Biochemist: The target is the archaeal UPF0235 protein DRN30_03890, possibly just one domain of it: MSKDYYTETQNGVILHVKVKPRAEKNRIKGLSQDGRFLLVEIKAPPIRGQANKELEKFLRKLFAKEAIIVSGFQAREKYVLIRGATVEEVEKVLKRGKDL

The starting binder is a nanobody, numbered sequentially along its chain: QVQLVESGGGSVQAGGSLRLSCAASGNTSSIKTMGWFRQAPGKEREGVAALRTGDGRTYYADSVKGRFTVSLDNAKNTVYLQMNSLKPEDTALYYCAAVNFPLDYLVGLSDAYQYWGQGTQVTVSA

Predicted complex (target, then binder):
Amino acid sequence: MSKDYYTETQNGVILHVKVKPRAEKNRIKGLSQDGRFLLVEIKAPPIRGQANKELEKFLRKLFAKEAIIVSGFQAREKYVLIRGATVEEVEKVLKRGKDL
Amino acid sequence: QVQLVESGGGSVQAGGSLRLSCAASGNTSSIKTMGWFRQAPGKEREGVAALRTGDGRTYYADSVKGRFTVSLDNAKNTVYLQMNSLKPEDTALYYCAAVNFPLDYLVGLSDAYQYWGQGTQVTVSA
């Protein structure tokens, strides 16, 4: 199964994320069955502004790089730019913390 | 893979108009947002305008609202930037950019774009 959960840009990586709000903890659950999304649980309530801010904060901390939602502000499927990241850096971070 | 080629730049006096074109080739059906950026020497690249190809929604920087119009010709895979009432501060190298996502956050986030043209110069004299 190919890994389609990201898109490279000129100076970063856009992660394809599917968000479940109102979780007990912020965490990466793994990939969707088709590999097209990174499944992410977010502690914040389903009020759009709060969950989005928490997602950006979580990913910023996880990757140690600026994280900005660039599409899907009002959707479960969100696209988050990790500024200055390479695909190799992203894969290492995700592999280090999880069995995928 | 997508290639972008800008054209239509040139010199004009303040108050004048220019129309820039950006022709896309390659896997153009995957493009969901096209945008225009500009960069003056020694300054950061800044967003000017963007268009979502699926619904035609457009966005503009405050500095160009009411003066610039972005549009798309799907048959030619070409996005245009109509620039009216040009000012000397519009002088810059103008770049076309594209990405395979319908961006919700439009102007000023160049890192979100996948493909870039080489630029076309616009010079506006007083």

Where do they meet?

Structural biologist: The structures are computed, and so is every verdict on binding; nothing is measured. The site includes target strand residues T7, T9, I14, I68, V70, S71, Y79, L81 and R83, and loop residues Q10, N11, G72 and F73. The nanobody engages it through CDR3, between F101 and Q114, and framework W116.

Biochemist: The first mutant is D104N/D111S, both in CDR3. D104 hydrogen-bonds to the target backbone at V70, G72 and F73, and D111 forms a salt bridge with target R83. True or false: binding changes very little.

Structural biologist: False; predicted binding deteriorates sharply. No reliable complex emerges, so there are no new contacts to read. Either lost negative charge could be responsible.

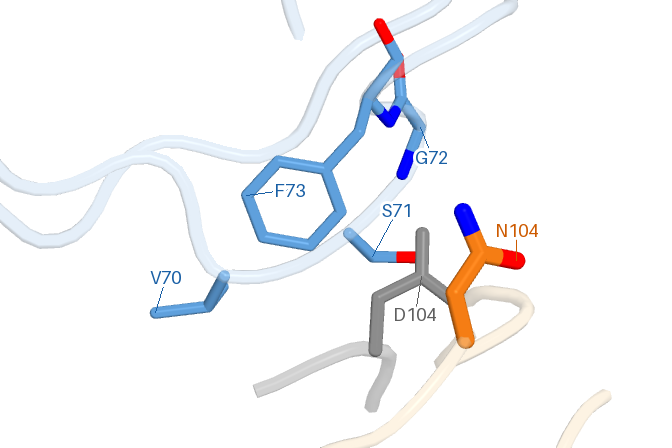
D104N beside target V70, S71, G72 and F73, with the old side chain gray, the new one orange and target residues blue. In every panel, a dashed line is a polar contact in that particular model; a bond that most other predictions lack is treated as absent in the text.

Biochemist: R57K/D104G changes a CDR2 arginine with no steady target contact and removes the aspartate beside target S71 and F73. Is affinity intact?

Structural biologist: Yes, predicted affinity is about the same, and the start remains the running best. Neither new residue holds a contact, nanobody L109 leaves target I68, and nanobody R45 gains a hydrogen bond to target Q10. Apparently D104 is dispensable here, which turns suspicion toward D111S in the previous mutant.

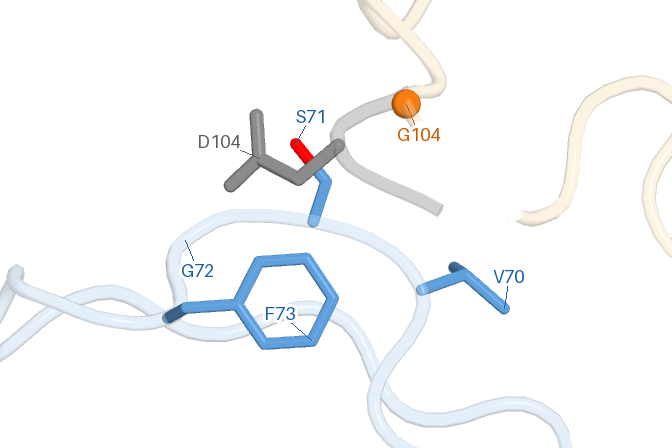
D104G near target V70, S71, G72 and F73.

Biochemist: D104E/L106Y lengthens that same acid and replaces a CDR3 leucine that has no regular partner. What would you expect?

Structural biologist: Expect stronger binding, probably. E104 keeps the backbone bonds to target V70, G72 and F73, and Y106 settles against target I68, while L109 leaves I68 and L81. The larger ring may cover that hydrophobic side chain better, though either substitution could supply the gain. Both carry forward.

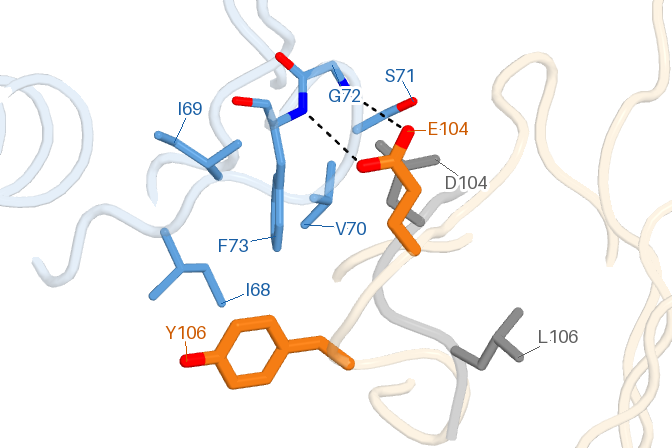
D104E/L106Y along target I68 through F73.

Biochemist: Nanobody V99 grazes target I14, while D111 bonds to T9, N11 and R83. Is V99I/D111S an improvement over the running best?

Structural biologist: No, it's predicted to be a long step backward. I99 still only skims the surface. S111 keeps the backbone bond to T9 and hydrogen-bonds to R83, but loses N11 and the salt bridge. A neutral hydroxyl seems a poor stand-in for a carboxylate facing arginine.

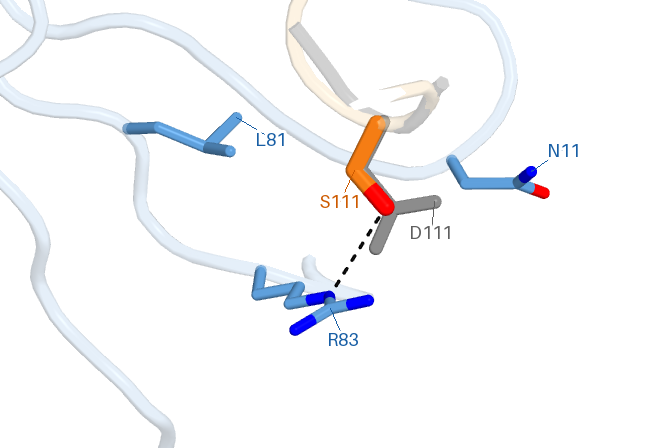
D111S beside target N11, L81 and R83.

Biochemist: F101Y/D111G adds a hydroxyl to the ring lying against target T7, I14, H16 and Y79, and removes the partner of target R83. Does it make a weaker binder?

Structural biologist: Yes, far weaker in the prediction, with no trustworthy placement on the target. Losing the salt bridge is a plausible cause, so I can't judge the tyrosine separately.

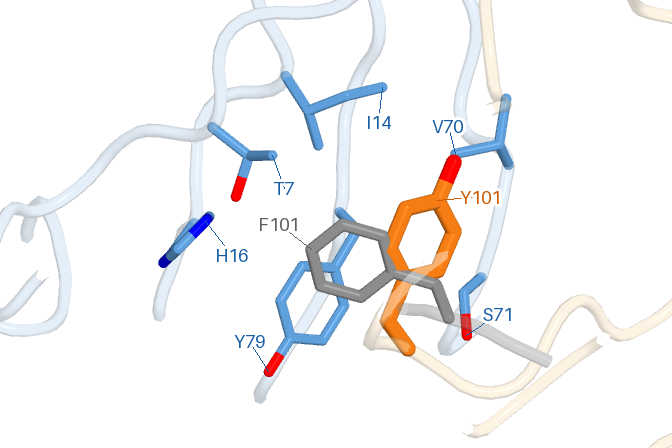
F101Y among target T7, I14, H16, V70, S71 and Y79.

Biochemist: Nanobody A112 brushes target T9, I14 and L81, and Y113 pairs its backbone with Q10. True or false: A112L/Y113W changes binding very little.

Structural biologist: False; modelled binding falls steeply. L112 presses against target I14, V70 and L81, but W113 loses the backbone pairing. The added bulk may push this stretch out of position.

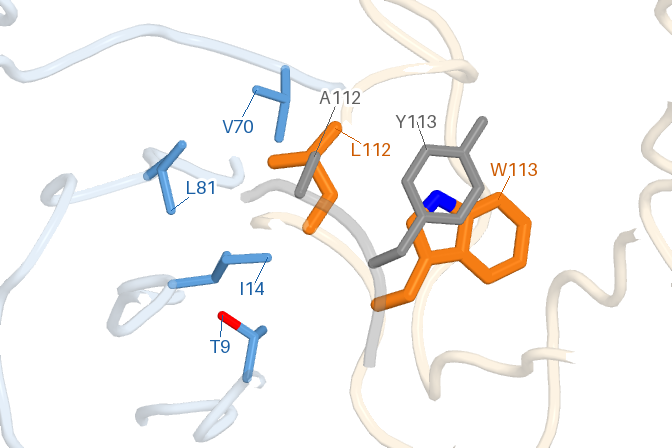
A112L/Y113W with target T9, I14, V70 and L81.

Biochemist: Y105F/D111N takes the hydroxyl from a tyrosine resting on target F73 and neutralizes the acid at R83. Does affinity hold?

Structural biologist: No, predicted affinity drops. F105 shifts to target V70. N111 still hydrogen-bonds to T9, N11 and R83, but forms no salt bridge. Asparagine is nearly aspartate's shape, so charge may be what matters, although Y105F could contribute.

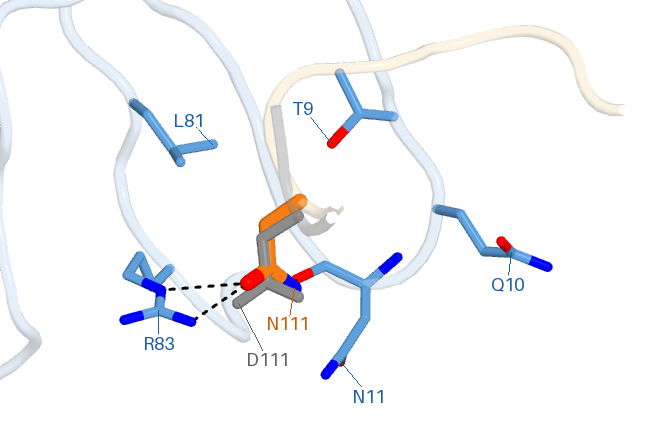
D111N beside target T9, Q10, N11, L81 and R83.

Biochemist: Nanobody P102 and Y113 bond through their backbones to target S71 and Q10, respectively. What should I expect from P102Q/Y113L?

Structural biologist: Expect weaker binding, likely. Both bonds survive, while Y106 leaves target I68 and L109 picks up L81. The contacts offer no clear explanation.

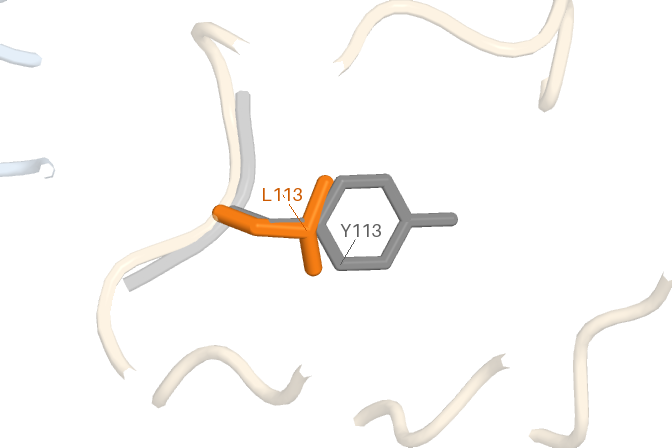
Y113L, with no target residue near enough to draw.

Biochemist: F101L/P102G shrinks the residue against target T7, I14, H16 and Y79, and replaces the proline bonded to S71. Does it improve on the running best?

Structural biologist: Yes, a predicted improvement, and both substitutions stay. L101 touches just I14 and Y79, and G102 preserves the S71 bond. A smaller hydrophobe may fit more comfortably, or glycine's flexibility may let the loop settle.

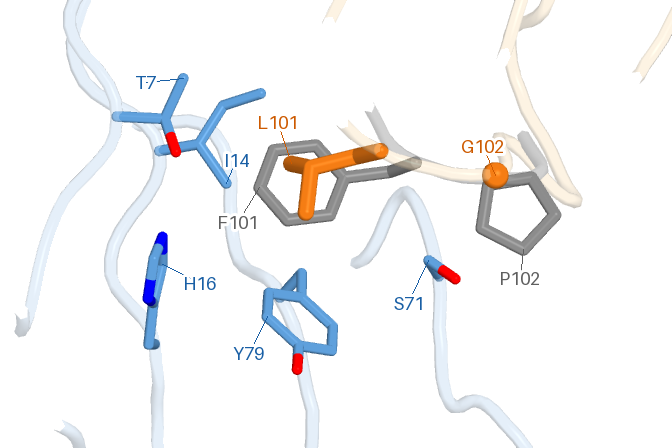
F101L/P102G near target T7, I14, H16, S71 and Y79.

Biochemist: Nanobody L109 now leans on target R83, the salt-bridge partner of D111. Does L109E/D111H weaken binding?

Structural biologist: Yes, it's computed to be weaker. E109 forms its own salt bridge with R83, while H111 keeps the T9 bond but loses the hydrogen bond to N11. Y106 also leaves target V70. Relocating the charge apparently can't replace an aspartate that serves both N11 and R83.

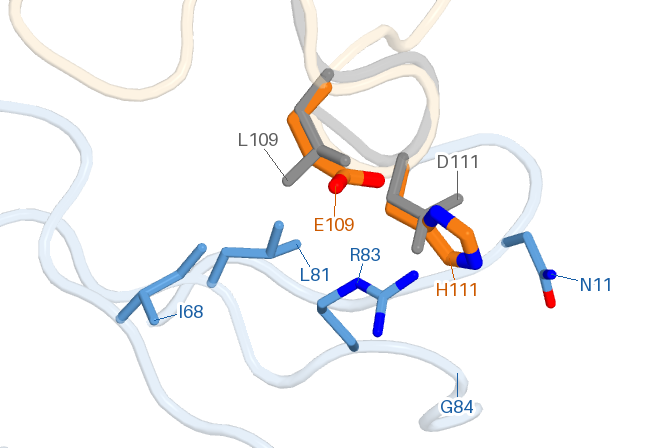
L109E/D111H with target N11, I68, L81, R83 and G84.

Biochemist: E104 bonds to the backbone of target G72 and F73, and Y105 touches F73 while pairing its backbone with V70. True or false: E104L/Y105F makes little difference.

Structural biologist: False; predicted binding deteriorates badly. L104 lies against target I69, V70, S71 and F73 but loses the bonds to that loop, and F105 has no lasting contact. Since glycine was tolerated at 104 earlier, those lost bonds may not be the whole cause; a hydrophobic side chain there, or F105, may displace the segment.

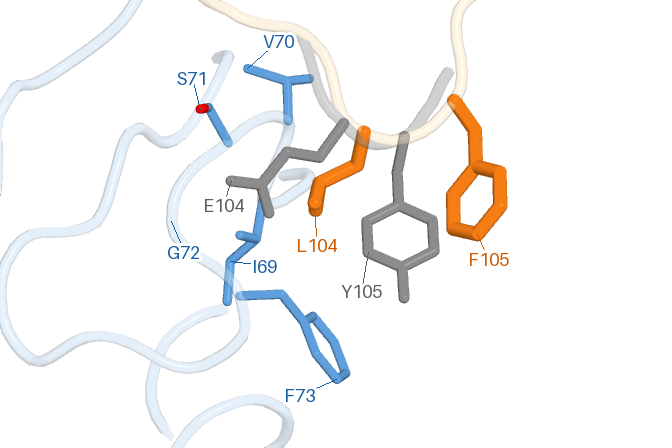
E104L/Y105F along target I69 through F73.

Biochemist: L101V/Y105E trims the leucine on target I14 and Y79 and puts an acid in place of the tyrosine on F73. Is affinity preserved?

Structural biologist: Predicted affinity actually increases, making this the running best. V101 retains I14 and Y79, and E105 retains F73 and the backbone pairing with V70. The contacts don't explain the gain, but neither position appears to need a ring.

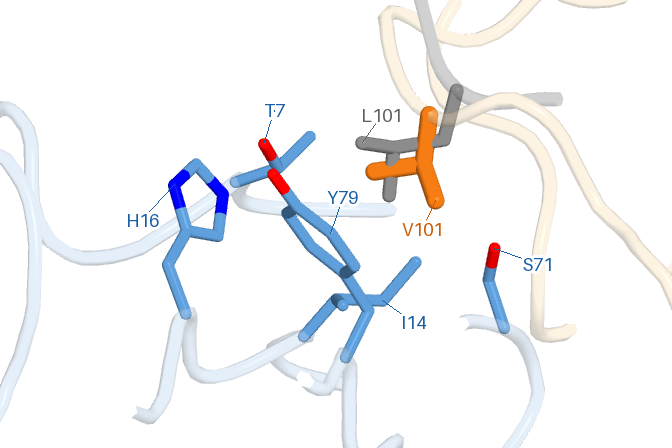
L101V among target T7, I14, H16, S71 and Y79.

Biochemist: D111N/Y113L alters the acid at target R83 and the residue paired with Q10. What would you expect?

Structural biologist: Expect much weaker binding. L113 keeps its pairing, but N111 offers R83 only a hydrogen bond. Farther away, the E104 bond to target S71, the E105 pairing with V70 and the Y106 contact with I68 disappear, suggesting that a disturbance here spreads along CDR3.

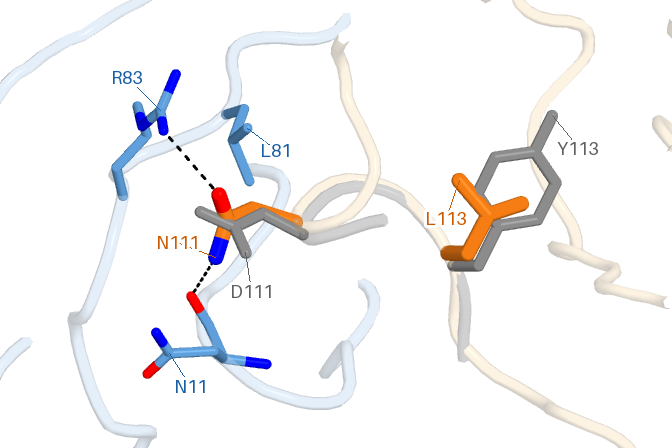
D111N/Y113L with target N11, L81 and R83.

Biochemist: D111M/A112N replaces the aspartate bonded to target N11 and R83, and the alanine grazing T9, I14 and L81. Is that an improvement?

Structural biologist: No, the prediction is a step backward. M111 rests against N11 and R83 without bonding to either, N112 makes only glancing contact, and L109 leaves R83. Nonpolar contact probably can't repay the lost polar bonds.

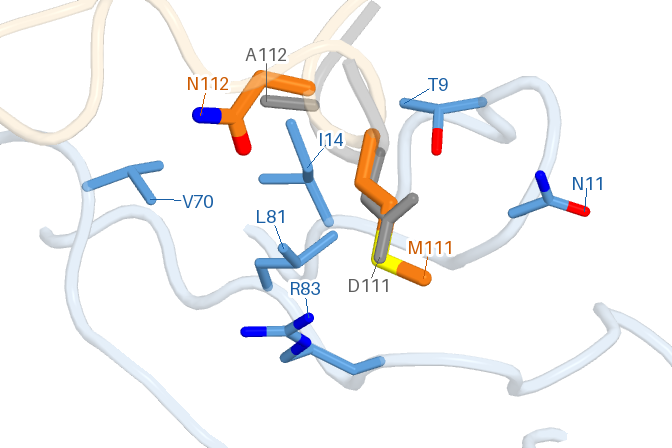
D111M/A112N near target T9, N11, I14, V70, L81 and R83.

Biochemist: L103G/D111Q removes the leucine against target V70 and swaps the partner of R83 for an amide. Is the binder weaker?

Structural biologist: Yes, predicted to be far weaker, with no dependable binding arrangement. Giving up both a hydrophobic contact and the salt bridge may leave CDR3 poorly anchored.

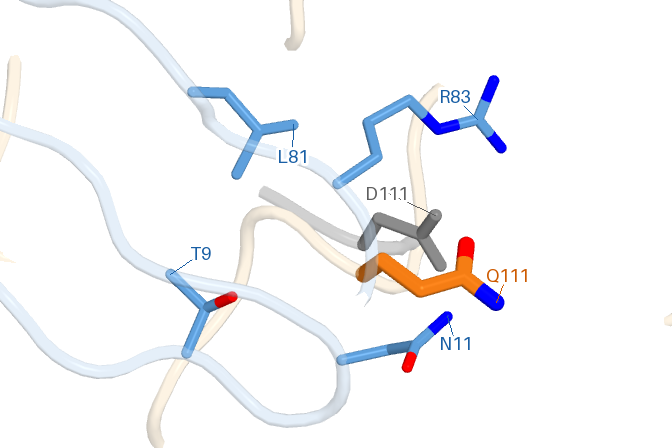
D111Q, laid onto the earlier design's pose, beside target T9, N11, L81 and R83.

Biochemist: V101 touches target I14 and Y79, and E105 engages V70 and F73. True or false: V101F/E105F barely changes binding.

Structural biologist: False; computed binding is much worse. F101 regains target T7 and H16, but F105 keeps only F73, losing the V70 pairing, and E104 loses its hydrogen bond to S71. The rings may cost the backbone its alignment.

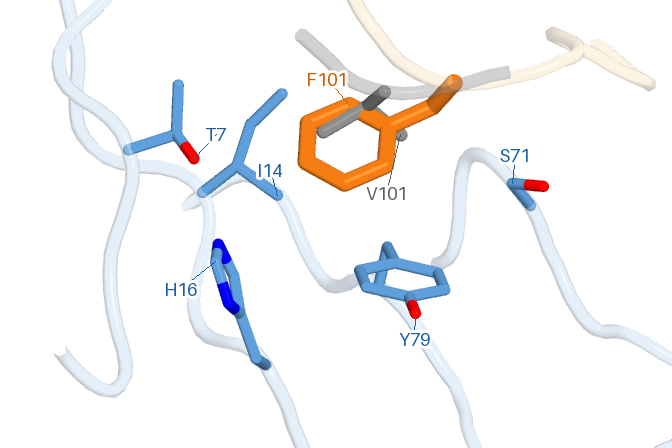
V101F among target T7, I14, H16, S71 and Y79.

Biochemist: L103W/A112L enlarges the leucine on target V70 and the alanine near I14 and L81. Does affinity survive?

Structural biologist: No, predicted affinity drops heavily. W103 reaches target I14, V70 and S71, and L112 meets V70 and L81. Yet hydrogen bonds from E104 to S71, E105 to V70 and D111 to N11 all go. Two bulky groups crowding V70 probably pry the loop away.

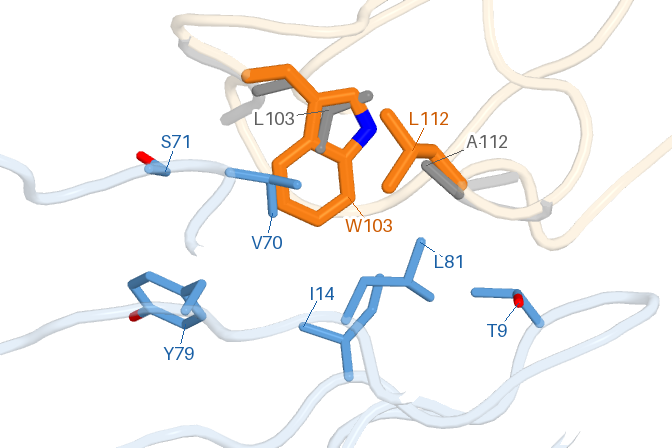
L103W/A112L with target T9, I14, V70, S71, Y79 and L81.

Biochemist: Which design comes out best overall?

Structural biologist: The one from L101V/Y105E, which has a confidently modelled interface and is predicted to bind far better than the start. It carries F101V/P102G/D104E/Y105E/L106Y: QVQLVESGGGSVQAGGSLRLSCAASGNTSSIKTMGWFRQAPGKEREGVAALRTGDGRTYYADSVKGRFTVSLDNAKNTVYLQMNSLKPEDTALYYCAAVNVGLEEYVGLSDAYQYWGQGTQVTVSA

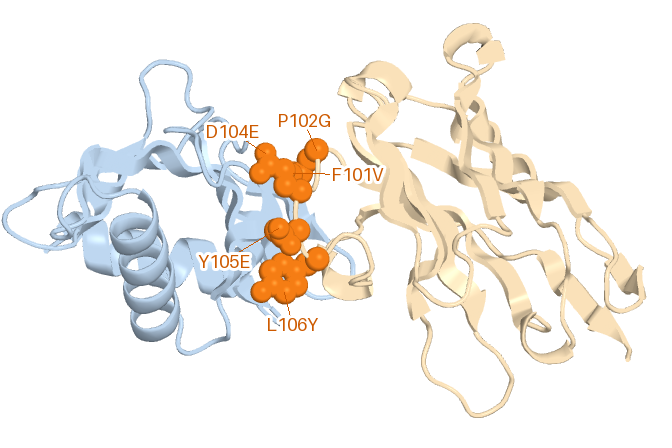
The final complex, target pale blue and binder pale orange, with side chains that differ from the start as orange spheres.

Biochemist: So what does this target want from a binder?

Structural biologist: The predictions favor a CDR3 held at two places, though paired substitutions make individual credit an inference. At one, D111 bonds to target T9, N11 and R83, supported by L109 against R83 and by the Y113 backbone and W116 at Q10. Every mutant replacing D111 fares worse. At the other, the backbones of G102, E104 and E105 follow target V70 and S71, with E104 also bonding to the G72 and F73 loop.

Around these, they favor a compact hydrophobe at 101 for target I14 and Y79, leucine at 103 for V70, tyrosine at 106 for I68 and V70, alanine at 112 and tyrosine at 113. They argue against neutralizing 111, against phenylalanine at 105 or leucine at 104, and against bulk at 103 or 112 that adds contact at the expense of hydrogen bonds.